A tryptophan near the N-terminus, surrounded by other aromatic side chains, marked one end of the binding site on this target, a Fur family transcriptional regulator from Streptomyces. A minibinder of 72 residues was mutated against it, each variant being built on the working design, the best one so far, and compared with it. All structures and outcomes here came from computation, and none was checked in the laboratory.

Target sequence, possibly a single domain of the protein: MSAYALCRHLWKEWYEVAERSTRQRAAVVAALTESLRFVSARHLYGVLSEAGAGVGRTTVYRVLRYLEAKGRVDVVQVQGGERLFRLRGVEGHRHHLICRFCRVSRPVDARSVERWAVRVAGERGFTAVEHTVELVGVCGPCHARRRQAASP

Starting binder sequence: GKVVEVPKSKISRSSLILLQVLGMEVILKVKEGRPVASLDFSGVSIKELPDVFVVLKDNLGEEEAERIMDSL

Predicted starting complex, target first:
Amino acid sequence: MSAYALCRHLWKEWYEVAERSTRQRAAVVAALTESLRFVSARHLYGVLSEAGAGVGRTTVYRVLRYLEAKGRVDVVQVQGGERLFRLRGVEGHRHHLICRFCRVSRPVDARSVERWAVRVAGERGFTAVEHTVELVGVCGPCHARRRQAASP
Amino acid sequence: GKVVEVPKSKISRSSLILLQVLGMEVILKVKEGRPVASLDFSGVSIKELPDVFVVLKDNLGEEEAERIMDSL
């Protein structure tokens, strides 16, 4: 008999709680999934409020903390200390190329950087090393706009 | 563990990510020419099963979600 079958008689109570919490998490995850860039919690709350999702500001922050604890969002800190979030895709890429102007982001394969980090740490006797690598630059469209703005 | 394969067309990307948050290992692959998502429940704790059911139900329908959960 499965663990699910053993708990089925309590399922209705668990389902009601799970339905509310899962819908809140699902709304936040869906909004993050539609974004192609790092976004603030304030921006995310604004999007969810305009969509009528019924998710309060405190709930947005709580879900983002939950996702961060589960390793499902990447976080960067911009000038002024504001934290921006991007959802990690199913493939779990942890490194991004980010446009400094429009914040569009693309996952990158950083396996060689990860191997380098492990090697350097090991050579110096370090263990349990953590790292973050983000590449910040200017996307093609933003570069074109800046060239046009600089031309007579 | 239990592994279930579902057509990728039947489950949204955001739902797959939410399942990963709930402890599921998800592998995207092609089987018999069709894209599928392989869902491995081995990392899902009993406390998360109601949440998993809600996600599966919303994507696959209640009957299929119940069938999957009863097979665990």

That tryptophan, the target's W11, lay with its Y4, W14 and Y15 against the binder's second and third helices. The binder's first helix covered the target's helical residues A26, V29 and A30 and reached toward its strand residue L87 and loop residue V90.

## L18M, F53W and M69F

The first variant changed a residue in each binder helix. L18 had touched the target's A26, F53 its W11 and Y15, and M69 its Y4. The calculation favored the combination, which became the working design.

M18 now reached the target's R25 as well as A26, W53 lay against its Y4 and W11, and F69 stayed on Y4. A longer, flexible chain and added aromatic surface probably covered the site better, though no single mutation could be credited.

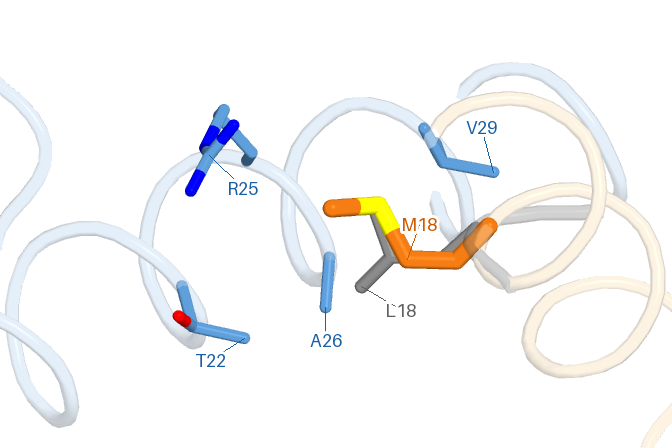
L18M near the target's T22, R25, A26 and V29, with the old side chain in gray, the new one in orange and target residues in blue. Here and below, any dashes link polar atoms that lie close in one sampled model; the text follows the consensus of the predictions, so the two can differ.

## I17N

In the binder's first helix, I17 had rested against the target's V29, L87 and G89. Replacing it with asparagine was predicted to improve binding, and the mutation was carried forward.

N17 still touched the target's L87 and formed hydrogen bonds to its T33 and the backbone of V90. The binder's K8 also gained a salt bridge to the target's E91. The short amide apparently linked helix and loop through polar groups that isoleucine could not use.

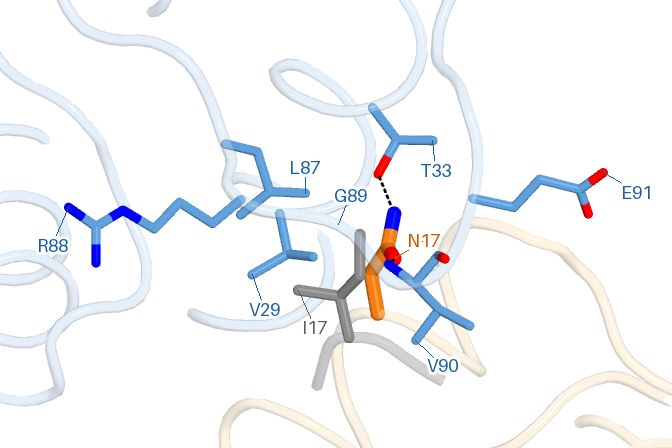
I17N among the target's V29, T33, L87 and V90.

## S14E, M18K and D58S

The binder's S14 had contacted the target's A30 and T33, and M18 its R25, A26 and V29, while D58 in the second helix paired with its R23. This variant was expected to be a much weaker binder.

No reliable binding arrangement emerged, so there were no new contacts to inspect. Placing charges against a largely nonpolar patch and removing a salt bridge were both plausible causes.

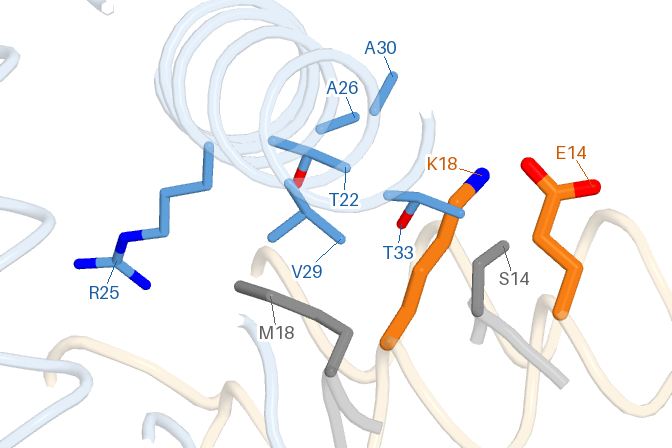
M18K and S14E beside the target's R25, A26, V29, A30 and T33.

## N17Q, E48A and D70I

Besides lengthening the hydrogen-bonding N17, this variant changed the binder's E48, salt-bridged to the target's K70, and D70, which grazed its S2. The calculation strongly disfavored it.

Q17 kept the target's T33 and L87 but lost the bond to the V90 backbone. A48 made no lasting contact, and I70 met the target's Y4. The longer amide may have fitted poorly, although the missing salt bridge could also have mattered.

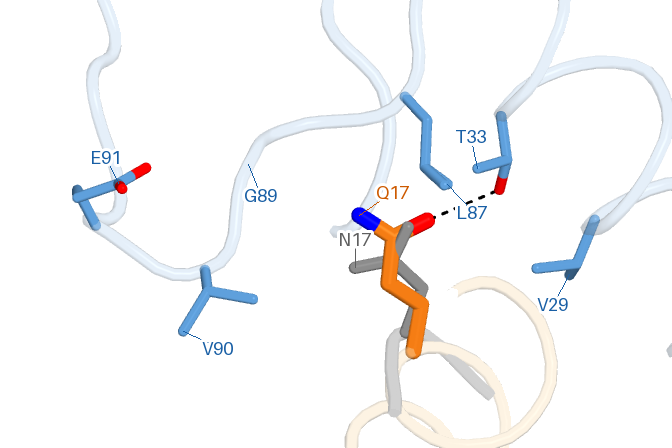
N17Q with the target's T33, L87 and V90.

## N17A, L28E and E66K

The binder's N17 had linked the target's T33 and V90, and L28, on the second strand, had leaned on its V90 and E91. E66, in the third helix, had no stable partner. Together the mutations were expected to hurt considerably.

The binder shifted position. A17 only brushed the target, E28 lost contact, and K66 touched the target's Y4. The hold on the loop probably suffered both from the missing amide and from an acid placed near the target's E91.

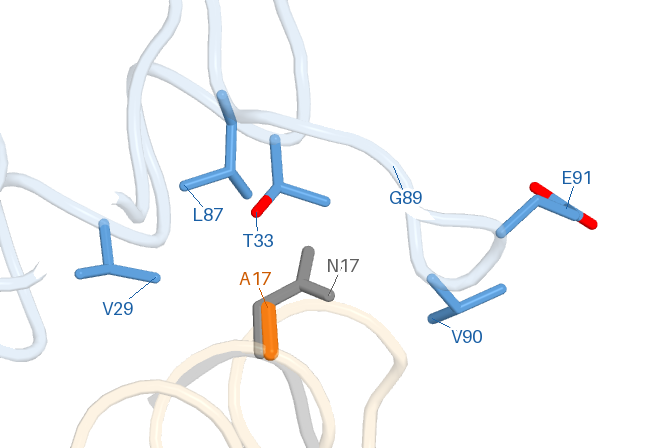
N17A facing the target's V29, T33, L87 and V90.

## V26I

V26, also on the binder's second strand, had touched the target's V90. With isoleucine there, predicted binding was essentially unchanged, and the working design kept valine.

I26 met the same residue, so the extra carbon seemed to find nothing more to cover.

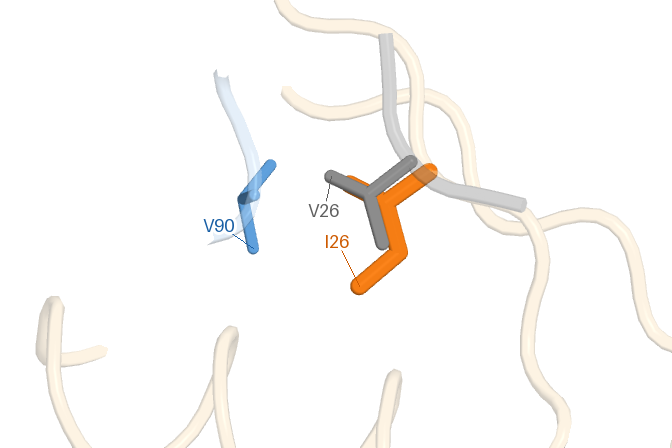
V26I next to the target's V90.

## D51W, V54R and D70Y

In the binder's second helix, D51 had hydrogen-bonded to the target's T22 and formed a salt bridge with its R25, while V54 touched its E19 and T22. D70 had little more than a glancing contact with its S2. These substitutions were predicted to impair binding severely.

The binder could not be placed with confidence. Tryptophan may have been too large at position 51, and R54 may have been repelled by the target's R23, but neither idea was tested separately.

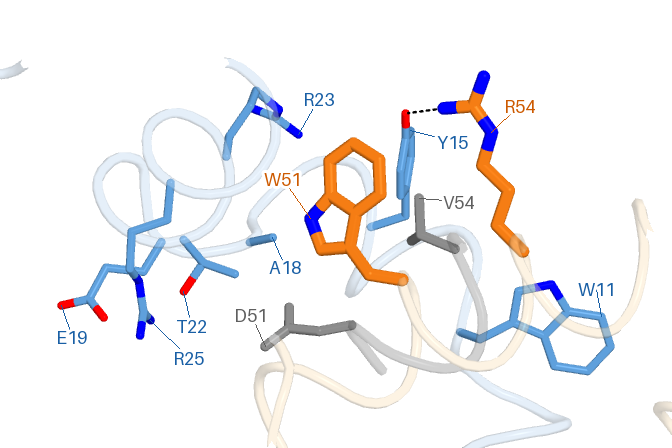
D51W and V54R opposite the target's A18, E19, T22, R23 and R25.

## S14I, N17W and D70I

Larger nonpolar residues replaced three binder side chains: S14, against the target's A30 and T33; N17, bonded to its T33 and V90; and D70, near its S2. A far weaker binder was expected.

Again the model settled on no convincing complex. Enlarging two residues on the same face of the first helix probably crowded the site, and it also removed the amide.

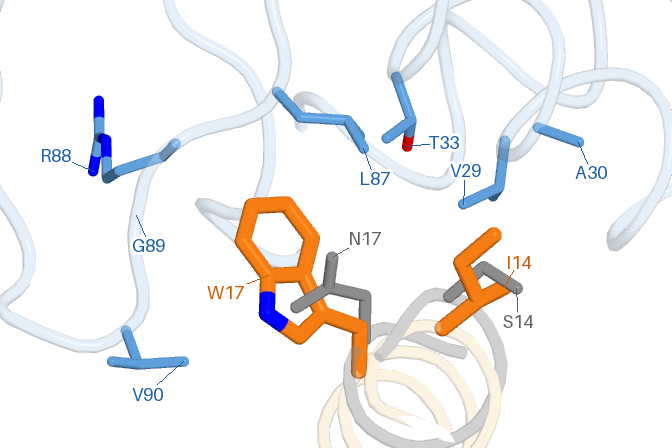
N17W and S14I by the target's V29, A30, T33, L87 and V90.

## D51T, F69V and L72F

The binder's D51 had engaged the target's T22 and R25, F69 had covered its Y4, and the terminal L72 had no regular contact. The variant was disfavored by the calculation.

T51 touched the target's T22 and hydrogen-bonded to R25, V69 remained on its Y4, and F72 skimmed its A3. The binder's E48 switched from the target's K70 to R25, and D58 lost its salt bridge to R23. That loss or the smaller side chain on Y4 could have contributed.

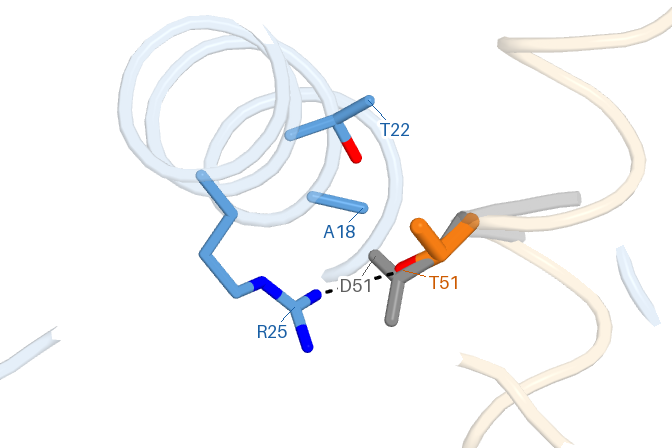
D51T alongside the target's A18, T22 and R25.

## D51F

Here the binder's D51, partner of the target's T22 and R25, was changed alone. Phenylalanine was expected to hurt binding.

F51 touched the target's A18 instead of either former partner, and the binder's M18 lost the target's A26. The ring was probably too bulky to sit where the aspartate had been.

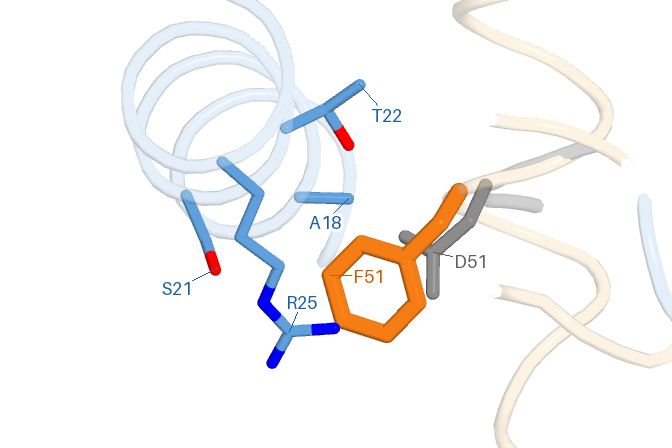
D51F near the target's A18, S21, T22 and R25.

## N17V

Valine alone replaced the binder's N17, which had touched the target's L87 and bonded to its T33 and V90. The calculation disfavored this by a wide margin.

V17 lay against the target's V29 and L87, much as the original isoleucine had, without hydrogen bonds. The binder's K8 lost its salt bridge, and M18 slipped off the target's A26 and V29. This isolated mutation supported the idea that the amide helped seat the whole first helix.

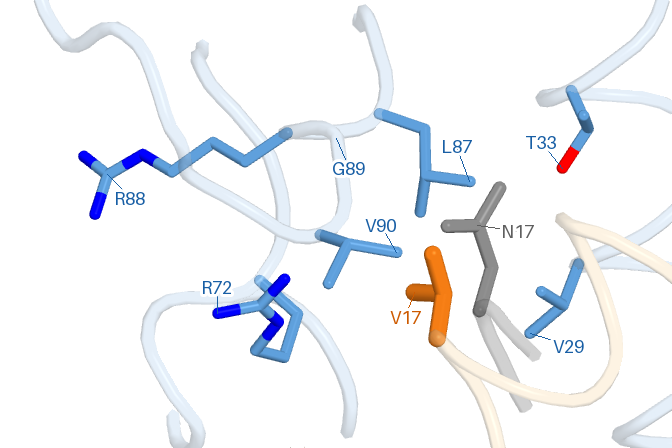
N17V amid the target's V29, T33, L87 and V90.

## I27E, L49W and D51S

I27, on the binder's second strand, had made no persistent contact. L49, in the second helix, had grazed the target's C7, and D51 still held its T22 and R25. The variant was expected to be a stronger binder and became the working design.

E27 stayed clear of the target, W49 reached its A3, and S51 nestled against its T22 while hydrogen-bonding to T22 and R25. The binder's E48 took over the salt bridge to R25, and V21 gained a backbone hydrogen bond to the target's K70. A smaller residue at 51 and a broader one at 49 may have improved the fit, but their shares were unresolved.

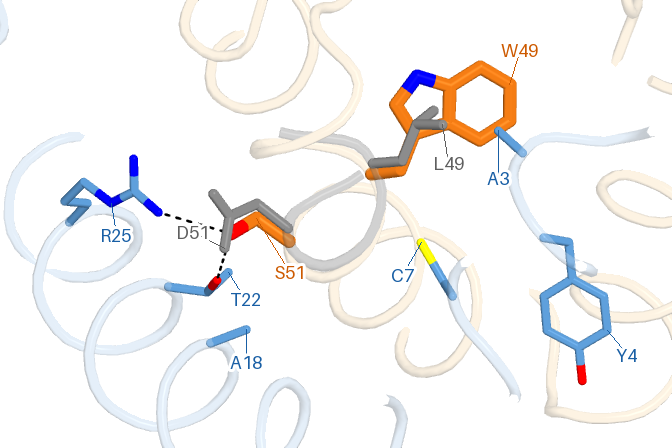
D51S and L49W with the target's A3, Y4, C7, T22 and R25.

## S14L

The binder's small S14 had sat against the target's A30 and T33. Leucine in its place was predicted to impair binding sharply.

L14 contacted the target's V29 and A30, while the binder's R13 lost the target's T33 and V21 lost its backbone bond. The helices probably approached too closely here for a larger residue, which would also fit the variants containing S14E and S14I.

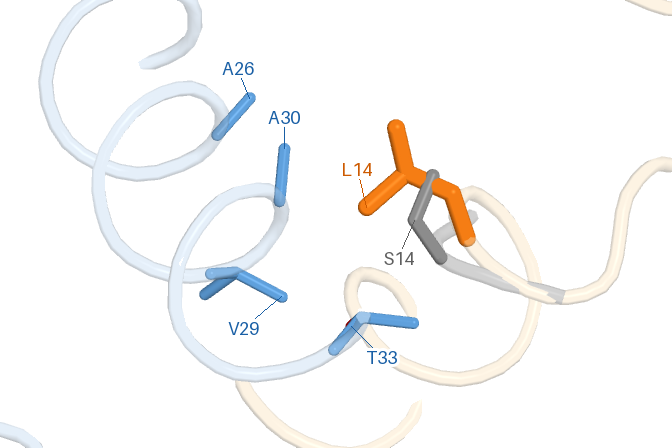
S14L against the target's A26, V29, A30 and T33.

## S51A

This mutation removed the hydroxyl through which the binder's S51 bonded to the target's T22 and R25. It was expected neither to help nor to hurt appreciably, and serine was retained.

A51 still touched the target's T22, without the hydrogen bonds. Those bonds therefore looked dispensable in this design. Taken with D51F, the result suggested that small size mattered more than polarity.

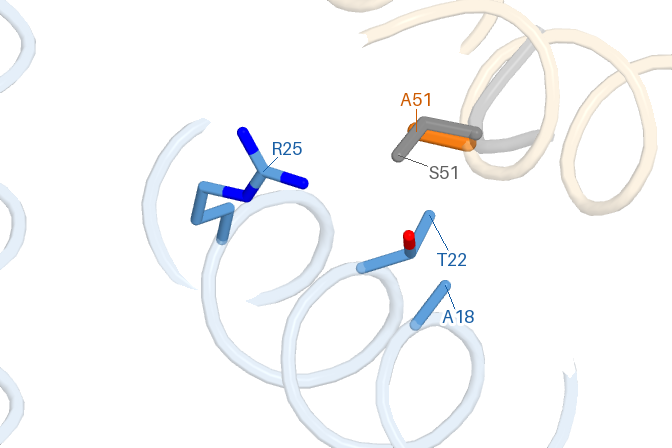
S51A beside the target's A18, T22 and R25.

## L16D, N17Q and K57L

The binder's L16 had lightly touched the target's V90, next to the hydrogen-bonding N17. K57, in the second helix, had bonded to the target's Y15 while lying near the like charge of its R23. The calculation weighed heavily against the variant.

D16 had no steady partner, Q17 kept only the target's L87, and L57 scarcely reached its Y15. Glutamine again missed the V90 backbone, suggesting that an amide needed the right length, though the other mutations also gave up contacts.

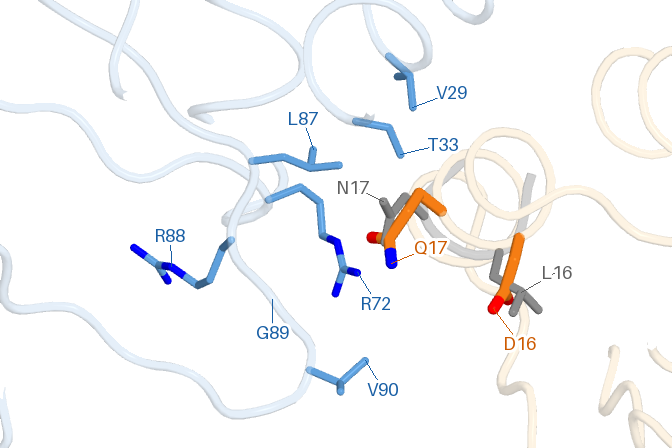
N17Q and L16D near the target's T33, R72, L87 and V90.

## K8Q, M18Q and E66G

K8, in a binder loop, had paired with the target's E91. M18 had spanned its R25, A26 and V29, and E66 had brushed its Y4 and R8. Binding was predicted to be greatly impaired.

Q8 lost the salt bridge, although the binder's R13 picked up the target's E91. Q18 contacted only the target's A26, bonding to its backbone, and G66 was barely in contact. Reduced nonpolar coverage was one possible cause, and glycine may also have destabilized the third helix.

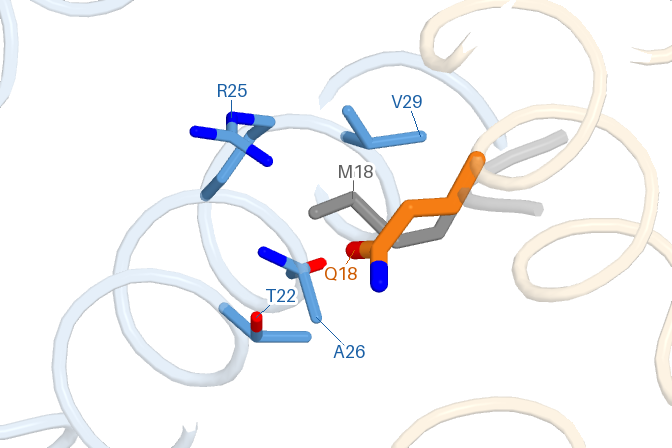
M18Q facing the target's T22, R25, A26 and V29.

## V54Y

The binder's V54 had rested on the target's Y15, E19 and T22. Tyrosine left predicted binding about level and was not adopted.

Y54 touched the target's E19, T22 and R23, while the binder's W53 lost the target's W11. The position apparently had room for a ring, with gains and losses roughly cancelling.

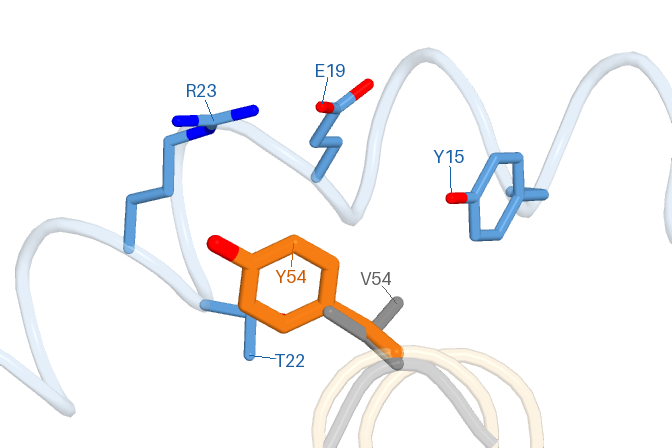
V54Y among the target's Y15, E19, T22 and R23.

## The resulting design

The best design overall carried I17N, L18M, I27E, L49W, D51S, F53W and M69F. It was expected to be a much stronger binder than the starting sequence, and its interface was modelled with confidence.

Final binder sequence: GKVVEVPKSKISRSSLNMLQVLGMEVELKVKEGRPVASLDFSGVSIKEWPSVWVVLKDNLGEEEAERIFDSL

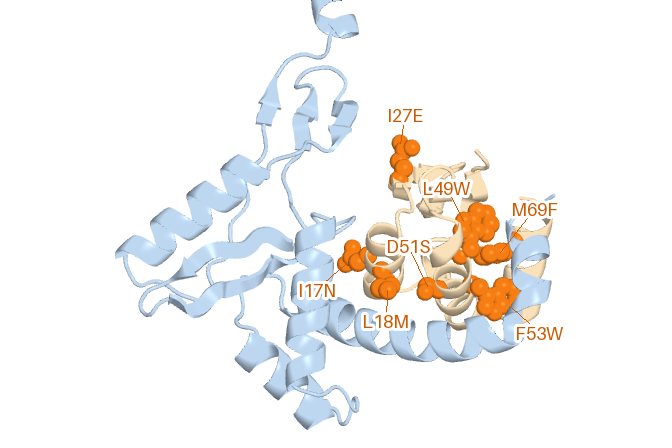
The whole final complex, with the target in pale blue, the binder in pale orange and side chains that differ from the start as orange spheres.

## What the target wants

The predictions favored asparagine at binder position 17, bridging the target's T33 and V90 backbone; every variant that replaced it was strongly disfavored. They also favored a small residue at 14, facing the target's A30 and T33, and a small one at 51, where serine and alanine served about equally against its T22.

Around these, the favored design placed nonpolar side chains at 18, over the target's A26 and V29, at 21, against its Y66 and L67, and at 26 and 28, on its V90. Aromatic residues at 49, 53 and 69 covered the target's A3, Y4, W11 and Y15, while the binder's K8, E48 and D58 paired with the target's E91, R25 and R23. The evidence for most of these was less direct, since they were changed only in groups or not at all.

The calculations argued against bulk at 14 or 51, against nonpolar or longer replacements for the asparagine at 17 and, more tentatively, against polar or charged residues at 18 and 28. Enlarging 26 or 54 was tolerated but brought no predicted gain.